Antibody side chains at the surface of a colicin D immunity protein

This site posed a mixed chemical problem: a glycine-rich loop offering mostly backbone, beside helices that combined aromatic and aliphatic surface with polar and acidic side chains. The target was a colicin D immunity protein domain-containing protein from Pasteurellaceae, possibly just one domain of it, and the binder was an antibody Fv. All structures and outcomes here were predicted by computation, and none was measured in an experiment.

Target sequence: MTELLKLAIDFHNKKISVNEFQELYLDKWNGGTKGATQDEQNKEISIYYATECYNPNGIYLHNGEIDEVQLRKEIAEHLRELKLVD

Starting Fv: VH: EVQLVQSGAEVKKPGASVKVSCKASGYTFTDYFIYWVRQAPGQGLEWIGEIYINTRLTNFNEKFKSRATLTVDTSTSTAYLELSSLRSEDTAVYYCARNNRRFYWGQGTLVTVSS VL: DIQMTQSPSSLSASVGDRVTITCKASQNVRRLLAWFQQKPGKAPKGLIRSATTLLSGVPSRFSGSGSGTDFTLTISSLQPEDFATYYCQQRSIESLTFGQGTKVEIK

Here is the predicted structure of the unmutated complex.
């Protein structure tokens, strides 16, 4: 399990806030995590792109932006597909 | 200072192969994926594919998947594009680039395919 | 495949003009859209990522807007160094696609 996926699991389990998660994930993501499988790397990339679309000022979303509820749903689905959460 | 320095221009005949190099400096090479884009004379930009340095995993534009090979040499911080079975329509400038958030591009390598 | 269509294909403008360039995606790309500037004989240069985020060192006269399928690059007051070709680019996990380009020429 990669450091980025562990970070995503911590976010899923509400150990860090959505804004902390966004800052850390976008900062740590570097286009490939050492030791990742193809499936893990694809999910890390999908999580990155979803996280980039998150709007921290979620009161008024523009088209194509997502709020915390949608971000959590997408990340949870990716983690379930990797069998890292229920 | 981040730099991507590409190999020099190539002239090839149809059916040959070409291998373009892209030497990176000014950053930790394994921290960022490299992607390749080409531009035919007077035309727009066309993505070829990308390589994730730490895993060696690749994604390709389907148009190139059967003919393109992407490799890296981490000891020299160099990425390579090899394109086989060249045709005249492969005449283009080939660029390497470092991944999103900050876009760094090589200077380009002209590959000319002519009879 | 996601197709990116820019309008116009070319335009002529004077220094000081406000220039707008549009980019349409064939599918919703959320805000995963970048803008690049390219001068003849040079590699492209990034201007904007995530539809609206200006990259470091890019003049504030450049701005991006839009999301989903419709995106705009605006140059608020055209400068002599801004005569170039501009490309939008979308990024999905499966593909990376550029628009066909918009050439901005001096009038």
């Amino acid at each position: 399990m990669t450091e980025l996926l562990k970070l995503a699991i911590d976010f899923h389990n509400k150990k860090i806030s959505v804004n902390e998660f966004q800052e850390l994930y976008l900062d740590k993501w570097n286009g490939g995590t050492k030791g990742a499988t193809q499936d893990e790397q694809n999910k890390e990339i999908s999580i990155y792109y979803a996280t980039e679309c998150y709007n921290p000022n979620g009161i008024y979303l523009h088209n194509g932006e997502i709020d915390e509820v949608q971000l959590r749903k997408e990340i949870a689905e990716h983690l379930r597909e990797l069998k890292l959460v229920d | 200072e981040v730099q991507l320095v590409q190999s020099g221009a190539e002239v090839k005949k149809p059916g040959a192969s070409v291998k373009v190099s892209c030497k990176a400096s000014g950053y930790t090479f394994t921290d960022y994926f490299i992607y390749w884009v080409r531009q035919a004379p007077g035309q727009g930009l066309e993505w070829i594919g990308e390589i994730y340095i730490n895993t060696r995993l690749t994604n390709f534009n389907e148009k190139f998947k059967s003919r393109a090979t992407l490799t890296v040499d981490t000891s020299t911080s160099t990425a390579y594009l090899e394109l086989s079975s060249l045709r005249s329509e492969d005449t283009a400038v080939y660029y390497c680039a470092r991944n999103n958030r900050r876009f760094y591009w090589g200077q380009g390598t002209l590959v000319t395919v002519s009879s | 495949d996601i197709q990116m269509t820019q309008s116009p294909s070319s335009l002529s403008a004077s220094v000081g003009d406000r220039v707008t360039i549009t980019c349409k995606a064939s599918q919703n790309v959320r805000r995963l859209l970048a803008w690049f500037q390219q001068k003849p004989g040079k590699a492209p240069k990034g201007l904007i990522r995530s539809a609206t985020t200006l990259l470091s060192g890019v003049p504030s006269r450049f701005s991006g807007s839009g999301s989903g399928t419709d995106f705009t690059l605006t140059i608020s007051s055209l400068q002599p160094e801004d005569f170039a070709t501009y490309y939008c680019q979308q990024r999905s996990i499966e593909s990376l696609t550029f628009g066909q380009g918009t050439k901005v020429e001096i009038k």

H: and L: mark heavy- and light-chain residues, numbered sequentially along each chain; unprefixed residues are the target's. Each candidate was compared with the parent, the best design up to that point.

The first candidate changed H:tyrosine 32 to asparagine in CDR-H1 and H:asparagine 54 to tryptophan in CDR-H2, and was predicted to bind more tightly. H:Asn32 rested against Asn30, giving up the tyrosine's backbone hydrogen bond. H:Asn54 had touched Lys34 and bonded to the Gly32 backbone, whereas the tryptophan lay along Lys34, Gly35 and Ala36 and bonded to the Ala36 backbone. H:Asp31 also gained backbone bonds to this loop. A flat ring plausibly suited such exposed main chain, though neither replacement was tested alone. Both were carried forward.

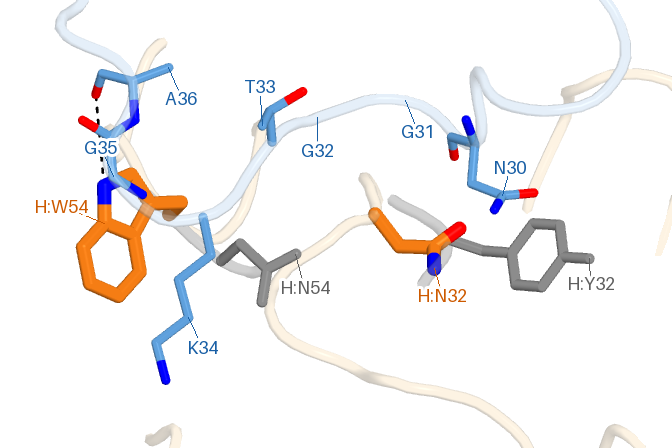
H:Tyr32 to Asn and H:Asn54 to Trp beside target residues Asn30 to Ala36, with old side chains gray, new ones orange and the target blue. The close-ups each come from a single predicted structure, whose polar contacts are dashed; only those that persist from model to model count as bonds in the text.

Changing H:tryptophan 54 to asparagine and H:asparagine 100 to valine gave a large predicted loss. The valine, in CDR-H3, made firmer contact with Trp29 and Asn30, but H:Asn54 reached only Thr33 and Lys34, and H:Asp31 lost its bond to Gly32. Reduced loop coverage may have been responsible, although the valine could have contributed.

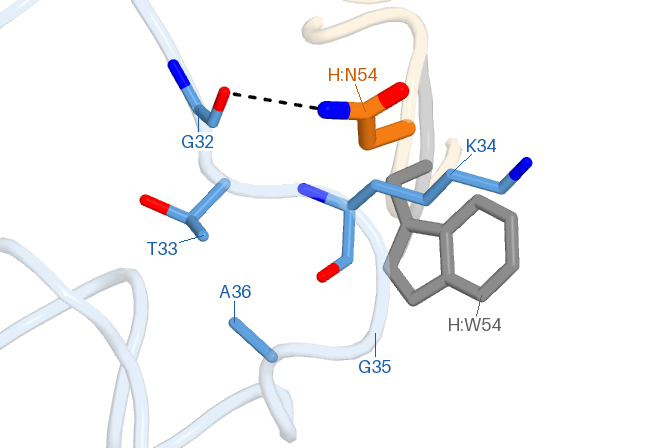
H:Trp54 to Asn near Gly32 to Ala36.

In CDR-L3, L:isoleucine 93 to arginine with L:glutamate 94 to aspartate came out ahead in the prediction. The isoleucine had leaned on Ile45, Ser46 and Tyr49. Arginine still covered Ile45 and Ser46, and added hydrogen bonds to Ser46 and to the side chain and backbone of Asn42. Its aliphatic stem and polar tip seemed to match this partly polar helix. Neither acid at L:94 made lasting contact. This candidate became the parent.

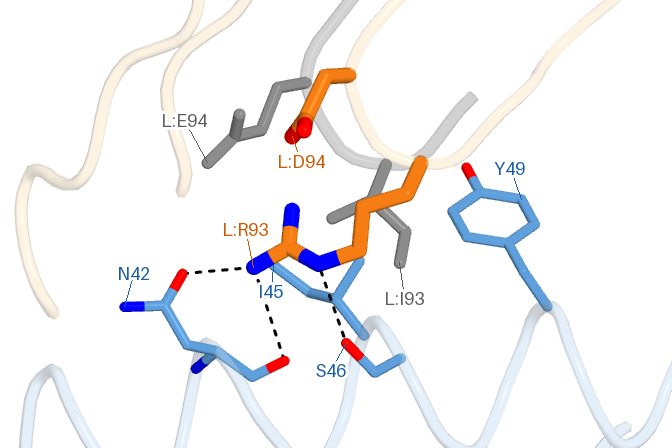
L:Ile93 to Arg and L:Glu94 to Asp, with Asn42, Ile45, Ser46 and Tyr49.

With H:tyrosine 52 to glutamate and L:asparagine 28 to glycine, the Fv was predicted to bind much more weakly. The tyrosine, in CDR-H2, had contacted Trp29, Gly31, Gln41 and Ile45, and the asparagine, in CDR-L1, had hydrogen-bonded to Asn63. The variant could not be placed reliably, so its contacts were unknown. A charge on that largely nonpolar patch was one possible cause.

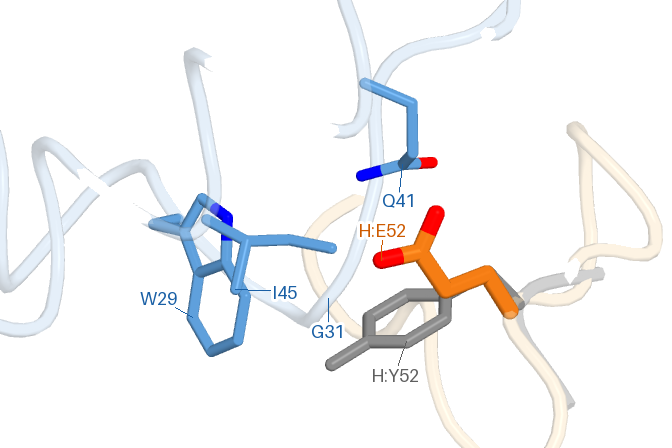
H:Tyr52 to Glu, laid onto the parent's pose, with Trp29, Gly31, Gln41 and Ile45.

H:leucine 57 to asparagine left predicted binding about the same. The leucine, in CDR-H2, had only grazed the target, and the asparagine formed a hydrogen bond to Gln38. An exposed bond competes with water, which may explain why it bought nothing. The parent stayed.

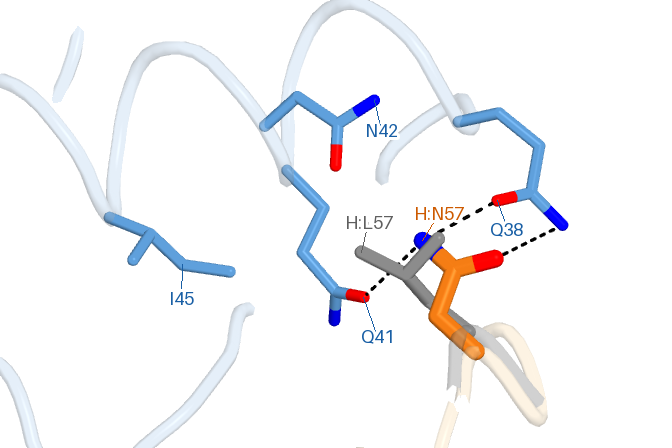
H:Leu57 to Asn near Gln38, Gln41, Asn42 and Ile45.

Pairing H:aspartate 31 to phenylalanine with L:arginine 93 to leucine put the candidate far behind in the prediction. The aspartate's bonds to the Gly32 and Lys34 backbone disappeared, and the phenylalanine merely brushed Asn30. Leucine kept only the Ile45 contact. Both sites lost hydrogen bonds, so the blame could not be divided.

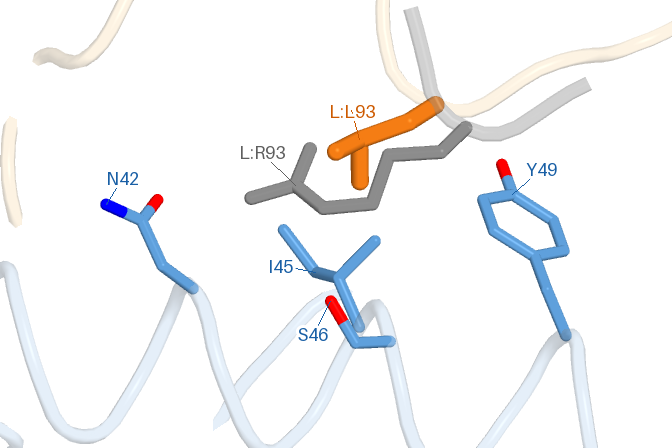
L:Arg93 to Leu beside Asn42, Ile45, Ser46 and Tyr49.

L:arginine 93 to isoleucine, made alone, produced a predicted loss. Isoleucine still lay against Ile45 and Ser46 but could not bond to Asn42 or Ser46. Since L:Asp94 remained, this isolated the arginine's benefit and suggested that its polar tip mattered.

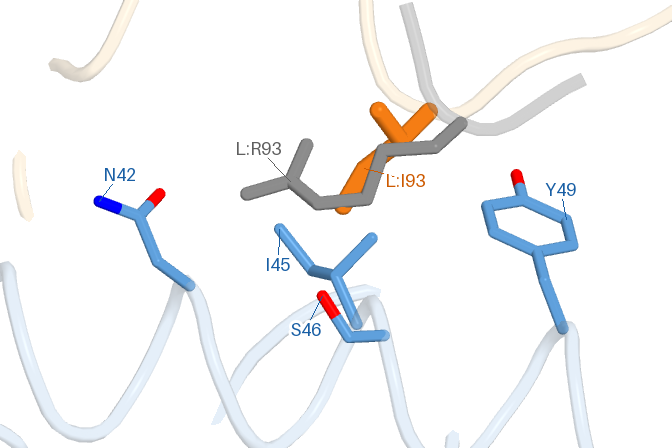
L:Arg93 to Ile beside Asn42, Ile45, Ser46 and Tyr49.

In CDR-L1, L:arginine 30 to glycine was predicted to bind far more weakly. The arginine had lain against Cys53 and Gly64 and formed a salt bridge with Glu74, while glycine hardly reached Cys53. Neighboring L:Arg31 also lost its Cys53 contact and its salt bridge to Glu65, so L:Arg30 probably helped seat the whole loop.

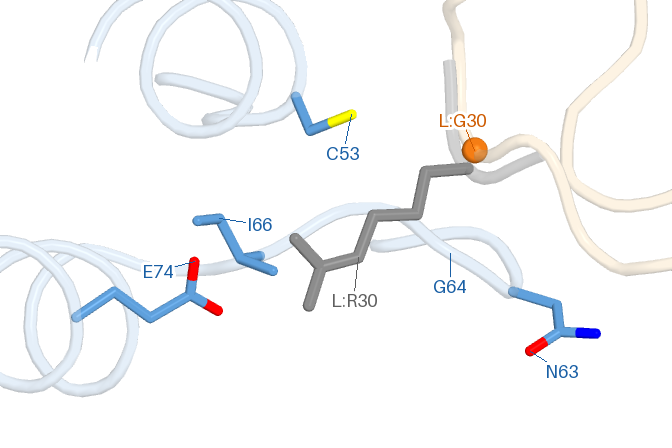
L:Arg30 to Gly near Cys53, Gly64 and Glu74.

Next door, L:arginine 31 to glycine came out behind in the prediction. Contact with Cys53 and the Glu65 salt bridge gave way to a faint touch on Gly64. H:Arg101 picked up a salt bridge to Glu52, which evidently did not fully compensate.

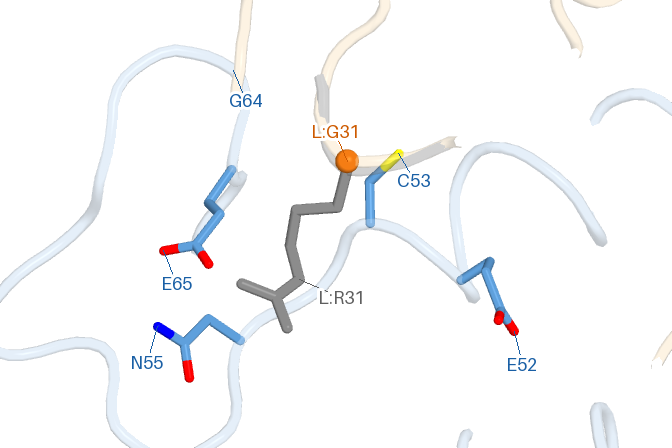
L:Arg31 to Gly near Cys53, Gly64 and Glu65.

A large predicted loss followed H:tyrosine 52 to asparagine with H:arginine 56 to glutamate. Asparagine retained only a trace of the ring's contacts, at Gln41, and position H:56 lost its marginal touch on Gln38. The pose shifted, and H:Asp31, H:Asn32 and H:Trp54 each lost a loop contact. The tyrosine's bulk may have steadied this region, though the charge reversal at H:56 confounded that reading.

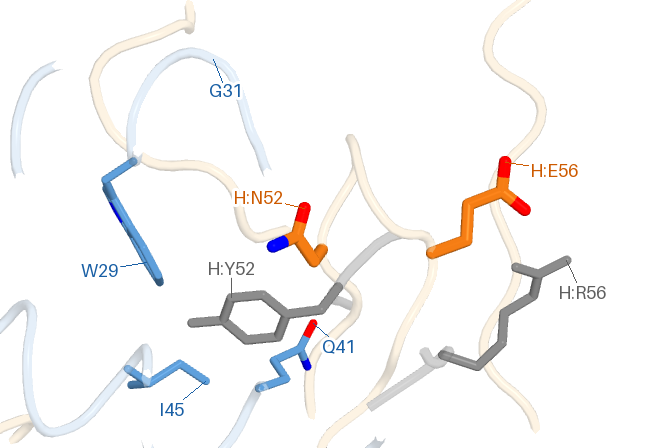
H:Tyr52 to Asn and H:Arg56 to Glu, with Trp29, Gly31, Gln41 and Ile45.

The candidate carrying H:aspartate 31 to glycine and L:arginine 93 to glutamine fell far behind in the prediction. Glutamine preserved bonds to Ser46 and the Asn42 backbone and covered Ile45 and Tyr49, whereas glycine lost the bonds to Gly32 and Lys34. That pointed toward H:31, although losing the arginine's charge could also have mattered.

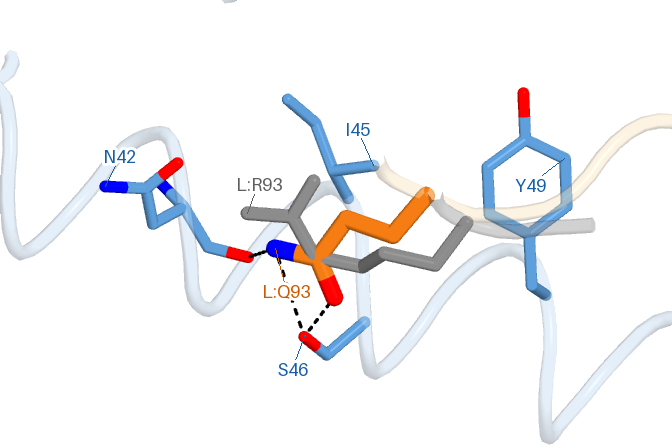
L:Arg93 to Gln beside Asn42, Ile45, Ser46 and Tyr49.

Combining H:tryptophan 54 to asparagine with L:arginine 93 to isoleucine gave much weaker predicted binding. The arginine's hydrogen bonds vanished again, and H:Asn54 bonded to the Gly32 backbone but left Gly35 and Ala36 uncovered. The drop exceeded that for the isoleucine alone, supporting a contribution from the tryptophan.

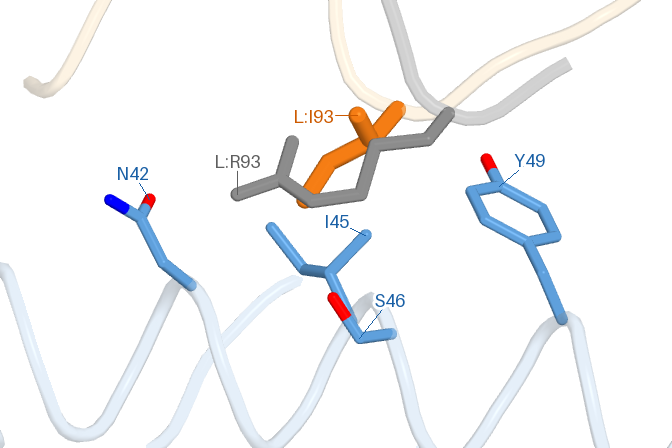
L:Arg93 to Ile, shown with Asn42, Ile45, Ser46 and Tyr49.

H:phenylalanine 33 to methionine plus H:tryptophan 54 to threonine brought a large predicted loss. The phenylalanine, in CDR-H1, had rested on Trp29 and Gly31, but methionine found no stable contact, and threonine only skimmed the loop. Neither seemed to replace a broad aromatic face, though their effects were not separated.

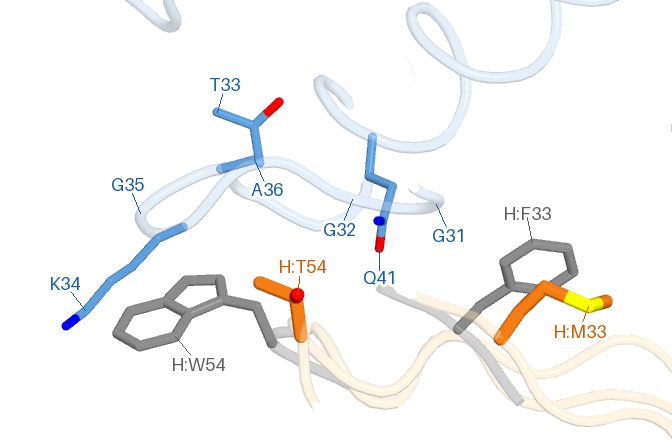
H:Trp54 to Thr and H:Phe33 to Met, with Gly31 to Ala36 and Gln41.

After H:aspartate 31 to asparagine and L:leucine 32 to threonine, the Fv was predicted to bind much more weakly. H:Asn31 bonded through its backbone to Asn30 instead of holding Gly32 and Lys34. In CDR-L1, the leucine had spanned Tyr49, Glu52 and Cys53, while the shorter threonine reached only Tyr49. Either replacement could have caused the loss.

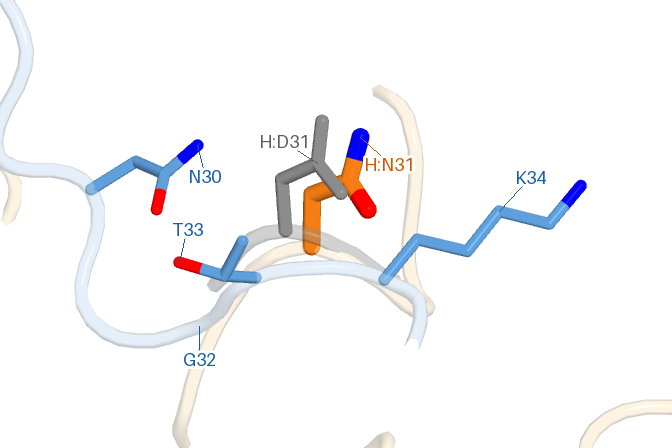
H:Asp31 to Asn near Asn30, Gly32, Thr33 and Lys34.

In CDR-L2, L:serine 50 to isoleucine yielded a predicted gain. Serine had hydrogen-bonded to Glu52, whereas isoleucine simply lay against it, perhaps covering its aliphatic portion while L:Arg49 paired with the charge. Elsewhere, H:Leu57 settled onto Gln38, Gln41 and Asn42, but H:Trp54 lost its Ala36 bond and H:Phe33 its Trp29 contact, so the contacts did not fully explain the result. The replacement was kept.

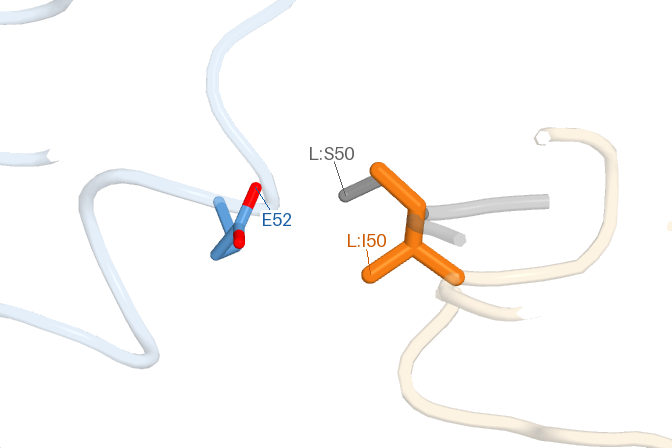
L:Ser50 to Ile beside Glu52.

That candidate was the best overall. It carried H:Asn32, H:Trp54, L:Ile50, L:Arg93 and L:Asp94, had a confidently modelled interface, and was predicted to bind far more tightly than the starting Fv.

Final Fv: VH: EVQLVQSGAEVKKPGASVKVSCKASGYTFTDNFIYWVRQAPGQGLEWIGEIYIWTRLTNFNEKFKSRATLTVDTSTSTAYLELSSLRSEDTAVYYCARNNRRFYWGQGTLVTVSS VL: DIQMTQSPSSLSASVGDRVTITCKASQNVRRLLAWFQQKPGKAPKGLIRIATTLLSGVPSRFSGSGSGTDFTLTISSLQPEDFATYYCQQRSRDSLTFGQGTKVEIK

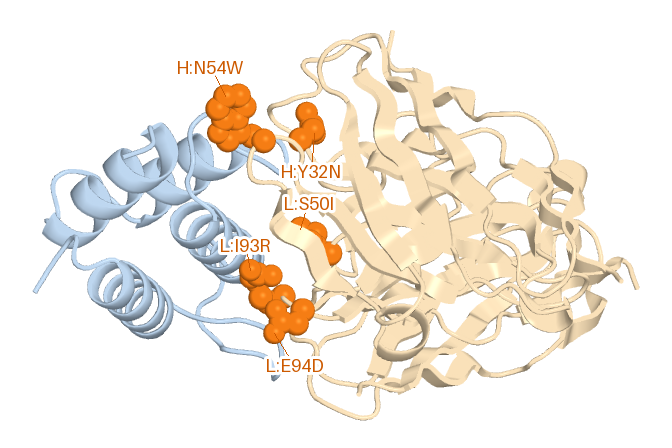
The final complex, with the target pale blue, the binder pale orange and side chains that differ from the start as orange spheres.

The predictions favored arginines at L:30 and L:31 facing Glu74 and Glu65, arginine at L:93 bonding to Asn42 and Ser46, and isoleucine over serine at L:50, with Glu52's charge met by L:Arg49 and H:Arg101. Along the glycine-rich loop, they favored tryptophan at H:54 covering Lys34 to Ala36. On evidence from paired replacements only, they also favored aspartate at H:31 for backbone bonding, aromatic rings at H:33 and H:52, and leucine at L:32 over Tyr49 and Cys53. H:57 tolerated either leucine or asparagine. The predictions argued against stripping the CDR-L1 arginines, shrinking the heavy-chain aromatics at H:33, H:52 and H:54, or putting a purely nonpolar side chain at L:93.